Mutating a nanobody against an RCK C-terminal domain-containing protein

The target is an RCK C-terminal domain-containing protein from Archangium gephyra, possibly a single domain of it: MQSSTELPNGYALAELRVPEHAAGKSLQELRLRQTHGLNVVAIQHRGVVNEPIPEAMLCAGEVLLVAGRGERVAALARLWDPER

The starting binder is a nanobody: QVQLVESGGGSVQAGGSLRLSCAASGSIFSIIFMGWYRQAPGKQRELVAAIRIDGIAYYADFVKGRFTISRDNAKNTVYLQMNSLKPEDTAVYYCKAFVLENPDSGEFYYYWGQGTQVTVSS

Folding the sequences together gives this model.
Amino acid sequence: MQSSTELPNGYALAELRVPEHAAGKSLQELRLRQTHGLNVVAIQHRGVVNEPIPEAMLCAGEVLLVAGRGERVAALARLWDPER
Amino acid sequence: QVQLVESGGGSVQAGGSLRLSCAASGSIFSIIFMGWYRQAPGKQRELVAAIRIDGIAYYADFVKGRFTISRDNAKNTVYLQMNSLKPEDTAVYYCKAFVLENPDSGEFYYYWGQGTQVTVSS
């Protein structure tokens, strides 16, 4: 997790780095909203921000800007932790 | 329901400046993320700049320091200061916002403005 900002009512806005095991999948395939309760707001690669396109394949090292419940953000951050 | 209204567009000669504004109104608890997109004739819509509720800003590579995004959270308004304008900046500029409408139910929605024309002549 690159950064996290608390929002009211237990929500958070965070930057999550795409790990190697999620690379090669699209946002549509990851189902972040449906499965993890997280909305993808933007995708960042080497400082360049892009619109999240559901069908486009994610690359390792890309950073997702996500919004959702803080506990859901933390859970995905642990799942995507490269030390795991 | 949230409505986004852009203003500040117009015509300017190359090298000139314009300041765009986008005001949000309606059922707003928090505006999480606001940004500017543009679409030139015959081209796809592309992100120009965006700013988070905490003030962190993102810019497209083609901006190269010429544009500055800022926001006034009290007015639910985002601004785009555009300097050193070039003819290739000619486009319709759209505001987009990611809004938390109801924190109790966690209702997040995206909204688009109607667009404002920016024309840069050589």

The site lies mostly on the target's strands, where hydrophobic Leu7, Leu13, Val41, Ala42 and Leu65 are accompanied by Thr5, Tyr11, Glu15, Asn39 and Arg69. Target loops add Asn9 and Glu51. Numbering is sequential along each chain, not an antibody scheme. All structures and binding outcomes here are computed predictions, not measurements.

1. Y110H changes a CDR3 tyrosine that hydrogen-bonds to the backbone of target Val40. When binding is examined, the prediction is a gain over the starting design, and this variant becomes the current lead. The histidine only grazes target Val40 and Val41, so its contacts do not explain the gain.

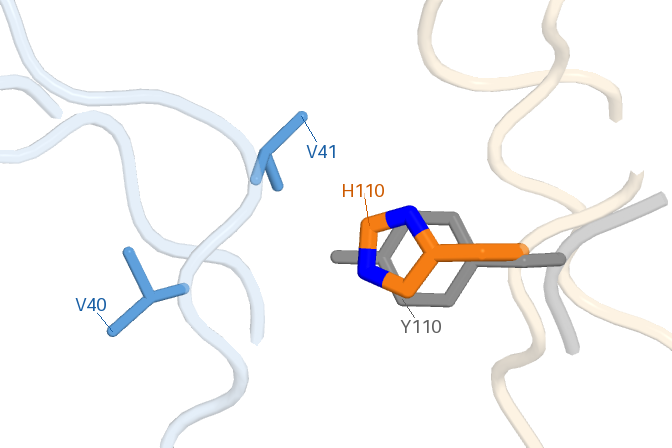
Y110H is shown with the old side chain in gray, the new one in orange, and target Val40 and Val41 in blue. Throughout, dashed lines are the polar contacts of just the one model drawn; the text goes by what most predictions agree on, which may be fewer bonds.

2. I31V shortens a CDR1 isoleucine that has no lasting contact with the target. The prediction marks it as probably neutral, and the current lead stays. Valine makes no lasting contact either, which likely explains why a methyl group matters little here.

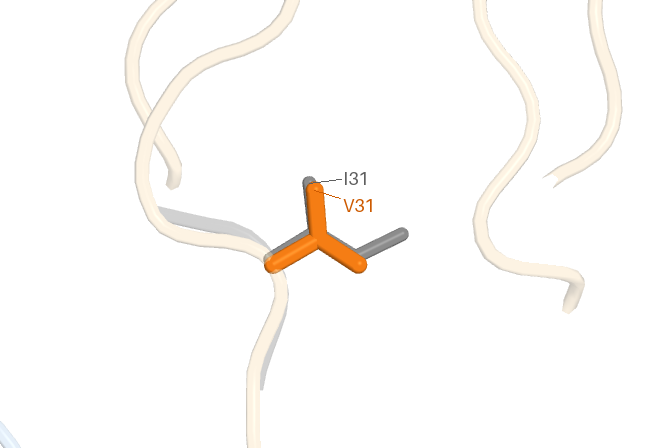
I31V is shown with no target residue near enough to draw.

3. F98L replaces a CDR3 phenylalanine lying against target Asn39, Val41 and Ala67. It greatly weakens predicted binding and is dropped. Leucine keeps only the Val41 contact. A salt bridge appears between binder Glu107 and target Arg33, but apparently cannot make up for the broad, flat ring.

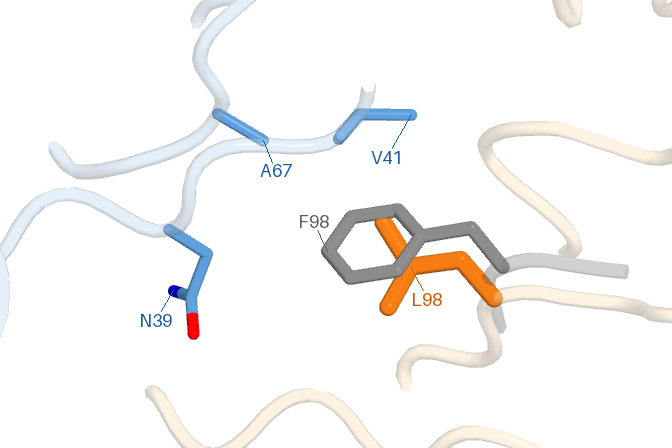
F98L is shown with target Asn39, Val41 and Ala67.

4. P103G removes a CDR3 proline that rests on target Asn9 and makes a backbone hydrogen bond to target Tyr11. With it in place, the binder is predicted to bind about as before, so proline stays. Glycine keeps the hydrogen bond, and binder Phe29 now meets Asn9, perhaps compensating for the lost ring.

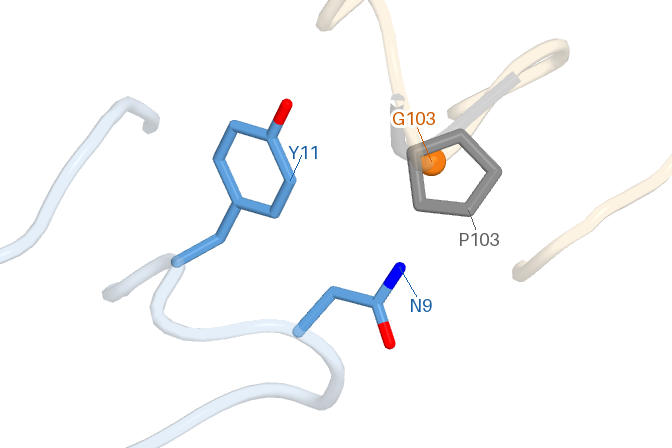
P103G is shown with target Asn9 and Tyr11.

5. S105R puts a long, positive side chain where a CDR3 serine just brushes target Tyr11. The modelled interaction roughly matches that of the current lead, which is retained. Arginine also only brushes Tyr11, and its charge seems to find no partner.

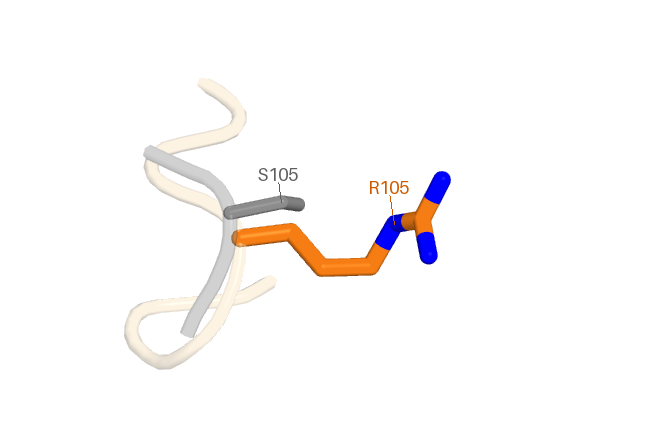
S105R is shown with no target residue close enough to include.

6. Y59V+P103T+G106D alters CDR2 and CDR3. Binder Tyr59 skims target Gly47, Pro103 rests on target Asn9, and both Pro103 and Gly106 make backbone hydrogen bonds to target Tyr11. Given these mutations, binding is expected to improve, and the variant becomes the current lead. Binder Asp106 forms a salt bridge with target Arg69, hydrogen-bonds to Tyr11 and lies against both. Binder Thr103 touches Asn9 and Tyr11, with backbone hydrogen bonds to Tyr11 and Arg69, while Val59 has no stable contact. The charge pair is a plausible cause, but packing also shifts elsewhere and no mutation is tested alone.

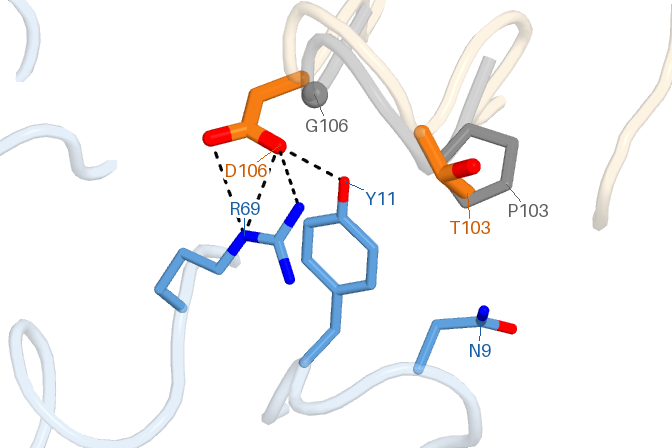
P103T and G106D are shown with target Asn9, Tyr11 and Arg69.

7. D54L replaces a CDR2 aspartate that touches and hydrogen-bonds to target Thr5. The computed result is a large loss relative to the current lead, so aspartate stays. The complex cannot be modelled reliably, leaving the new contacts unknown. Leucine's side chain cannot hydrogen-bond, which may be the cause.

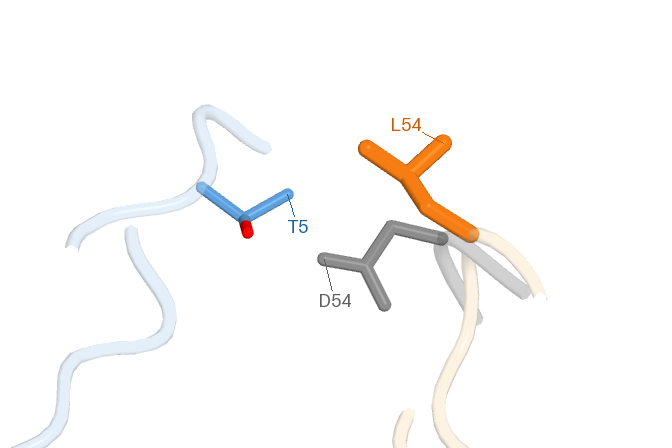
D54L is shown with target Thr5.

8. I53W enlarges a CDR2 isoleucine in faint contact with target Leu7 and Leu13. The prediction points to a poorer binder, and the variant is set aside. Tryptophan lies against target Leu7 and Pro8, and binder Phe29 also reaches Pro8. These contacts do not explain the loss, but they show that extra packing need not help.

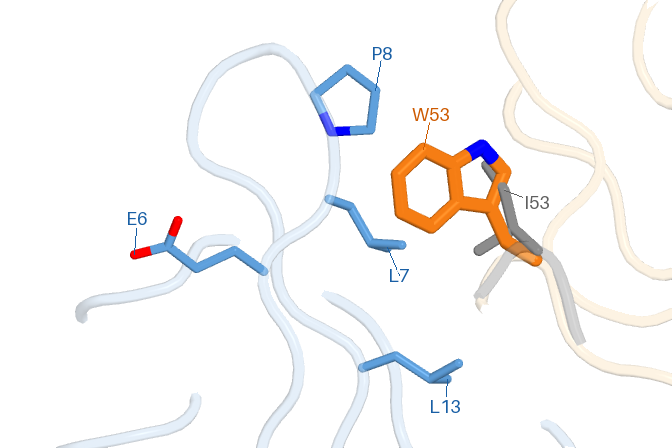
I53W is shown with target Glu6, Leu7, Pro8 and Leu13.

9. F98M swaps the CDR3 ring on target Asn39 and Val41 for a flexible chain. It sharply weakens predicted binding and is rejected. Methionine reaches both residues, but binder Ile32, Phe33 and Tyr37 lose contact with target Leu13, Ala42 and Asn50, respectively. The rigid ring may help seat the wider interface.

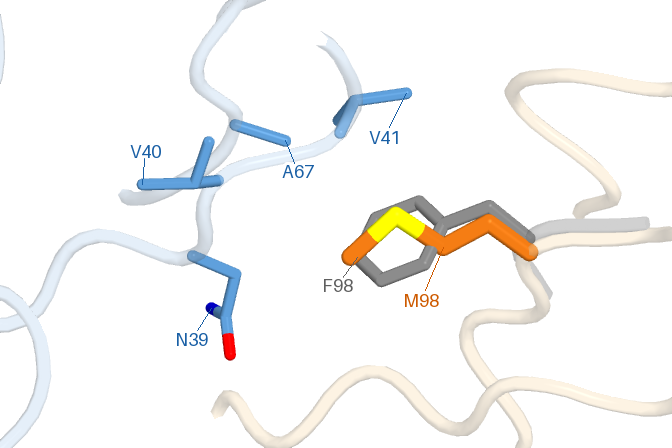
F98M is shown with target Asn39, Val40, Val41 and Ala67.

10. L100N puts a polar residue in place of a CDR3 leucine that leans on target Tyr11. Once it is made, the binder is expected to bind much as before, and the current lead stands. Asparagine hardly reaches Tyr11, and binder Asp106 loses its packing against target Arg69, suggesting that neither packing contact is essential.

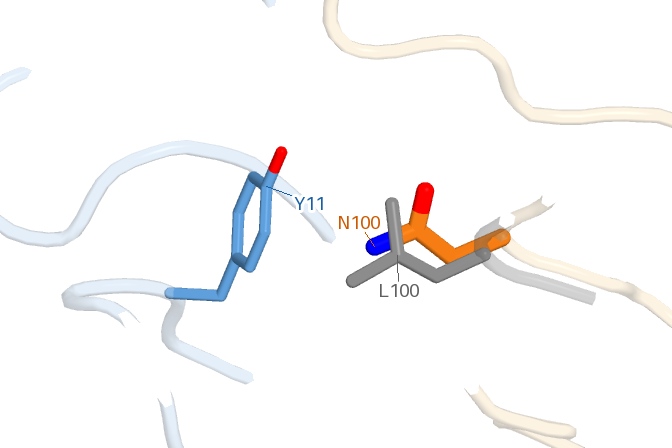
L100N is shown with target Tyr11.

11. F108Y adds a hydroxyl to a CDR3 ring that contacts target Tyr11, Asn39 and Gly68. The modelled interaction is weaker than that of the current lead, so phenylalanine stays. Tyrosine trades Gly68 for target Ala67, while binder Thr103 and Asp106 lose packing against target Asn9 and Arg69, respectively. Accommodating the hydroxyl may displace the loop.

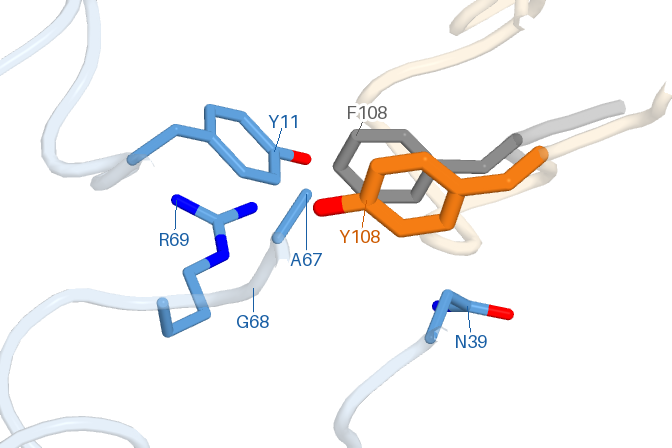
F108Y is shown with target Tyr11, Asn39, Ala67, Gly68 and Arg69.

12. Y109G removes a CDR3 side chain that has no persistent target contact. Given this mutation, binding is expected to improve, and the variant becomes the current lead. Glycine has no persistent contact either, so any explanation is indirect: the loop may settle more easily with a freer backbone.

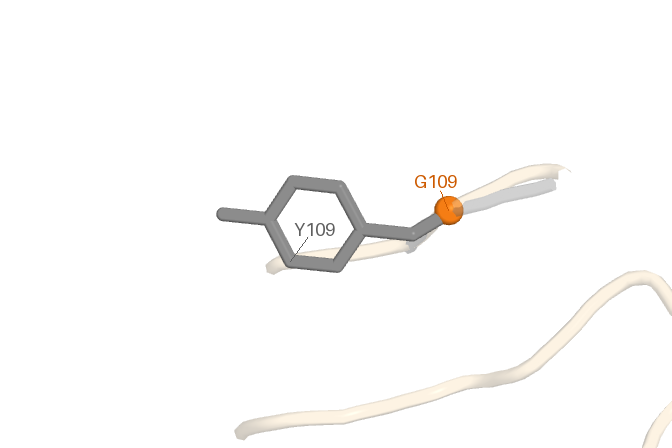
Y109G is shown with no target residue within drawing range.

13. F33L+R52T+H110N spans all three CDRs. Binder Phe33 covers target Val41, Ala42 and Leu65. Binder Arg52 forms a salt bridge with target Glu15, hydrogen-bonds to Thr5 and lies along Leu13 and Leu65. In the current lead, His110 hydrogen-bonds to the backbone of target Val40. The computed result is a large loss, and the variant is discarded. Leu33 keeps only Val41, Thr52 keeps only Leu13, and Asn110 has no stable partner. Any of these losses could contribute.

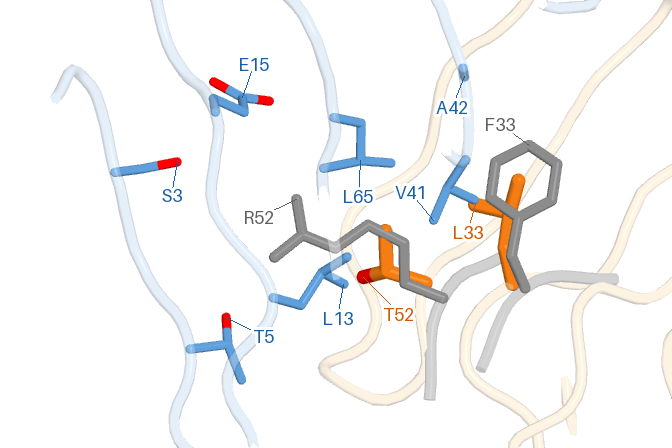
R52T and F33L are shown with target Thr5, Leu13, Glu15, Val41, Ala42 and Leu65.

14. H110M changes only the histidine bonded to the backbone of target Val40. The prediction labels it a probably weaker binder, so histidine stays. Methionine merely grazes target Val40 and Val41. The lost hydrogen bond may matter, but cannot be the whole story, since the original tyrosine also makes one and fares worse than histidine.

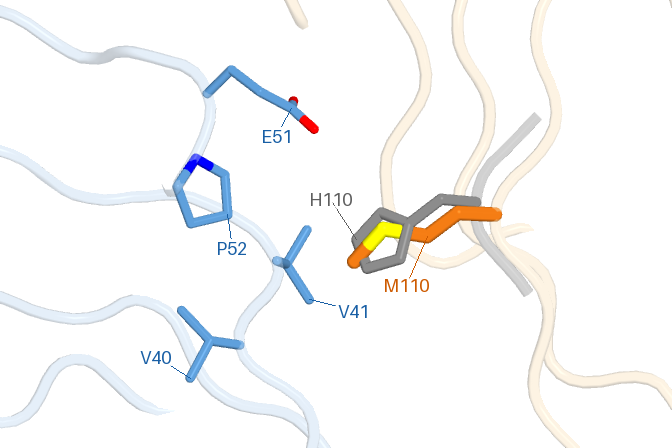
H110M is shown with target Val40, Val41, Glu51 and Pro52.

15. F98H puts a smaller, polar ring where phenylalanine meets target Asn39 and Val41. It weakens predicted binding and is not kept. Histidine touches Val41 and hydrogen-bonds to its backbone, but the Asn39 contact goes, as does the bond from binder His110 to target Val40. The loss is milder than with leucine or methionine in earlier leads, hinting that a flat ring matters.

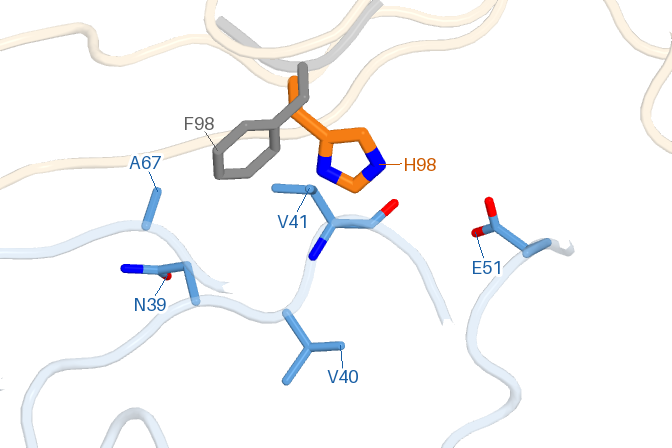
F98H is shown with target Asn39, Val40, Val41, Glu51 and Ala67.

16. R52M removes the charge of the CDR2 arginine that engages target Thr5, Leu13, Glu15 and Leu65. With it in place, the binder is predicted to bind far more loosely, so arginine stays. Methionine retains only Leu65, and binder Phe33 and Tyr58 lose packing too. As with threonine here, the salt bridge and hydrogen bond vanish, and hydrophobic contact seems no substitute.

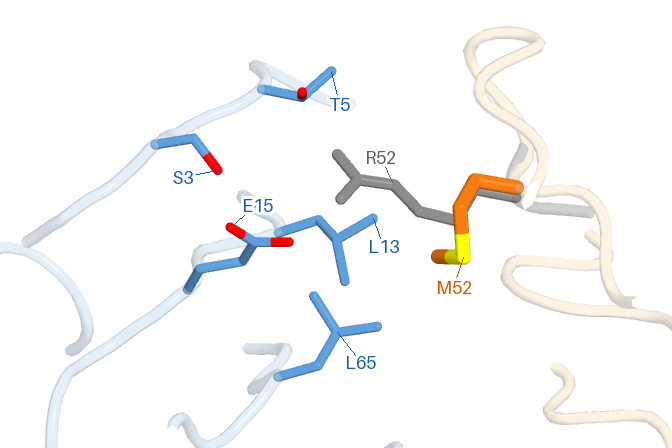
R52M is shown with target Ser3, Thr5, Leu13, Glu15 and Leu65.

17. I32G+T103R+F108Y alters CDR1 and CDR3. Binder Ile32 touches target Leu13, Thr103 engages target Asn9, Tyr11 and Arg69, and Phe108 rests on target Tyr11 and Asn39. The predicted interaction is far weaker than that of the current lead, which stays. No dependable binding arrangement emerges. F108Y is unfavorable alone in an earlier lead, but each mutation's share here is unknown.

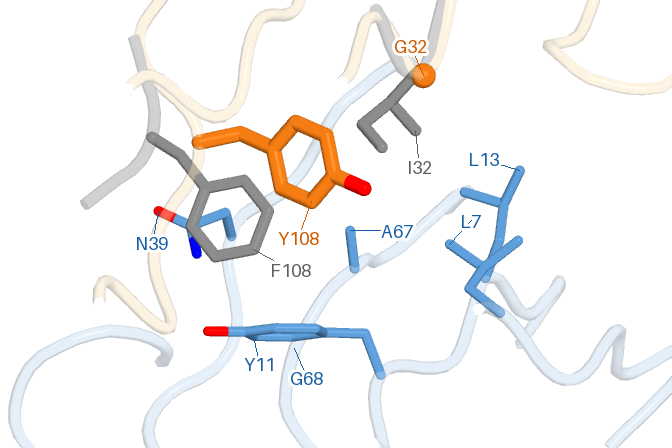
F108Y and I32G are laid onto the earlier design's pose, with target Leu7, Tyr11, Leu13, Asn39, Ala67 and Gly68.

18. F33N+Y58K+L100R changes a residue in each CDR. Binder Phe33 covers target Val41, Ala42 and Leu65, Tyr58 hydrogen-bonds to target Glu15 and touches Val49 and Leu65, and Leu100 leans on target Tyr11. Binding is expected to be greatly diminished, and the variant is dropped. Its placement is too uncertain to read contacts. Polar and charged groups probably suit these largely hydrophobic partners poorly, though no mutation can be singled out.

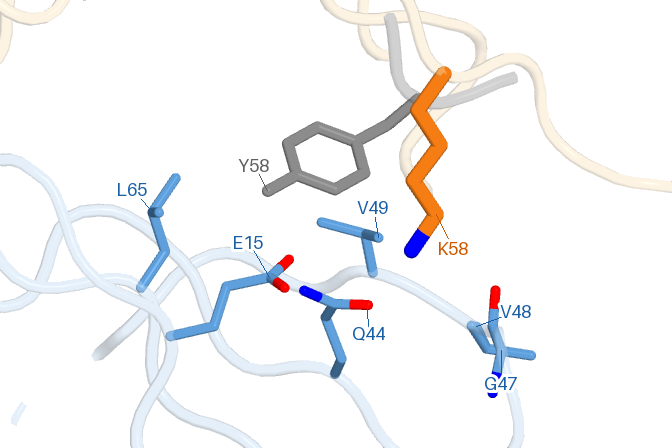
Y58K is laid onto the earlier design's pose, with target Glu15, Gln44, Val49 and Leu65.

The best design carries Y59V+P103T+G106D+Y109G+Y110H, has a confidently modelled interface, and is predicted to bind far better than the start: QVQLVESGGGSVQAGGSLRLSCAASGSIFSIIFMGWYRQAPGKQRELVAAIRIDGIAYVADFVKGRFTISRDNAKNTVYLQMNSLKPEDTAVYYCKAFVLENTDSDEFGHYWGQGTQVTVSS

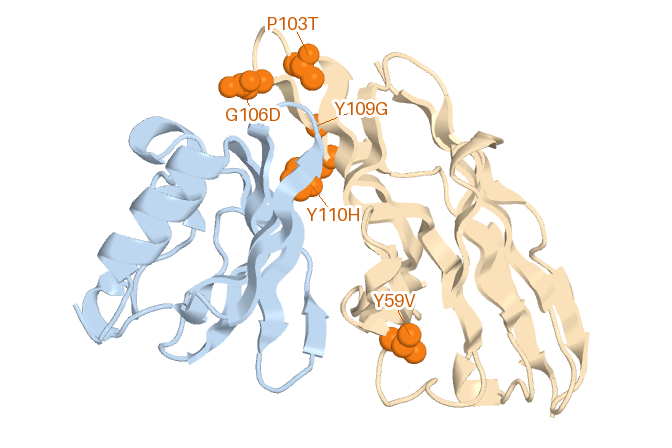
The whole final complex shows the target in pale blue, the binder in pale orange, and side chains that differ from the start as orange spheres.

The predictions favor a binder with aromatic rings over the target's strands: Phe98 on target Asn39 and Val41, Phe108 on target Tyr11 and Asn39, and probably Phe33 on target Val41, Ala42 and Leu65. They also favor matched polar partners, with binder Arg52 at target Glu15, Asp54 at target Thr5, and His110 beside the target's Val40 backbone. Binder Tyr58, Thr103 and Asp106, the last paired with target Arg69, look useful but, like Phe33, are supported only by combined mutations. Binder Tyr37 and Lys96 engage target Glu51 and remain untested.

Binder positions 31, 100 and 105 tolerate the single mutations tried, and position 109 favors glycine over tyrosine. The predictions argue against replacing the ring at 98, exchanging the charged residues at 52 or 54 for hydrophobic ones, placing tryptophan at 53 or methionine at 110, and adding a hydroxyl at 108.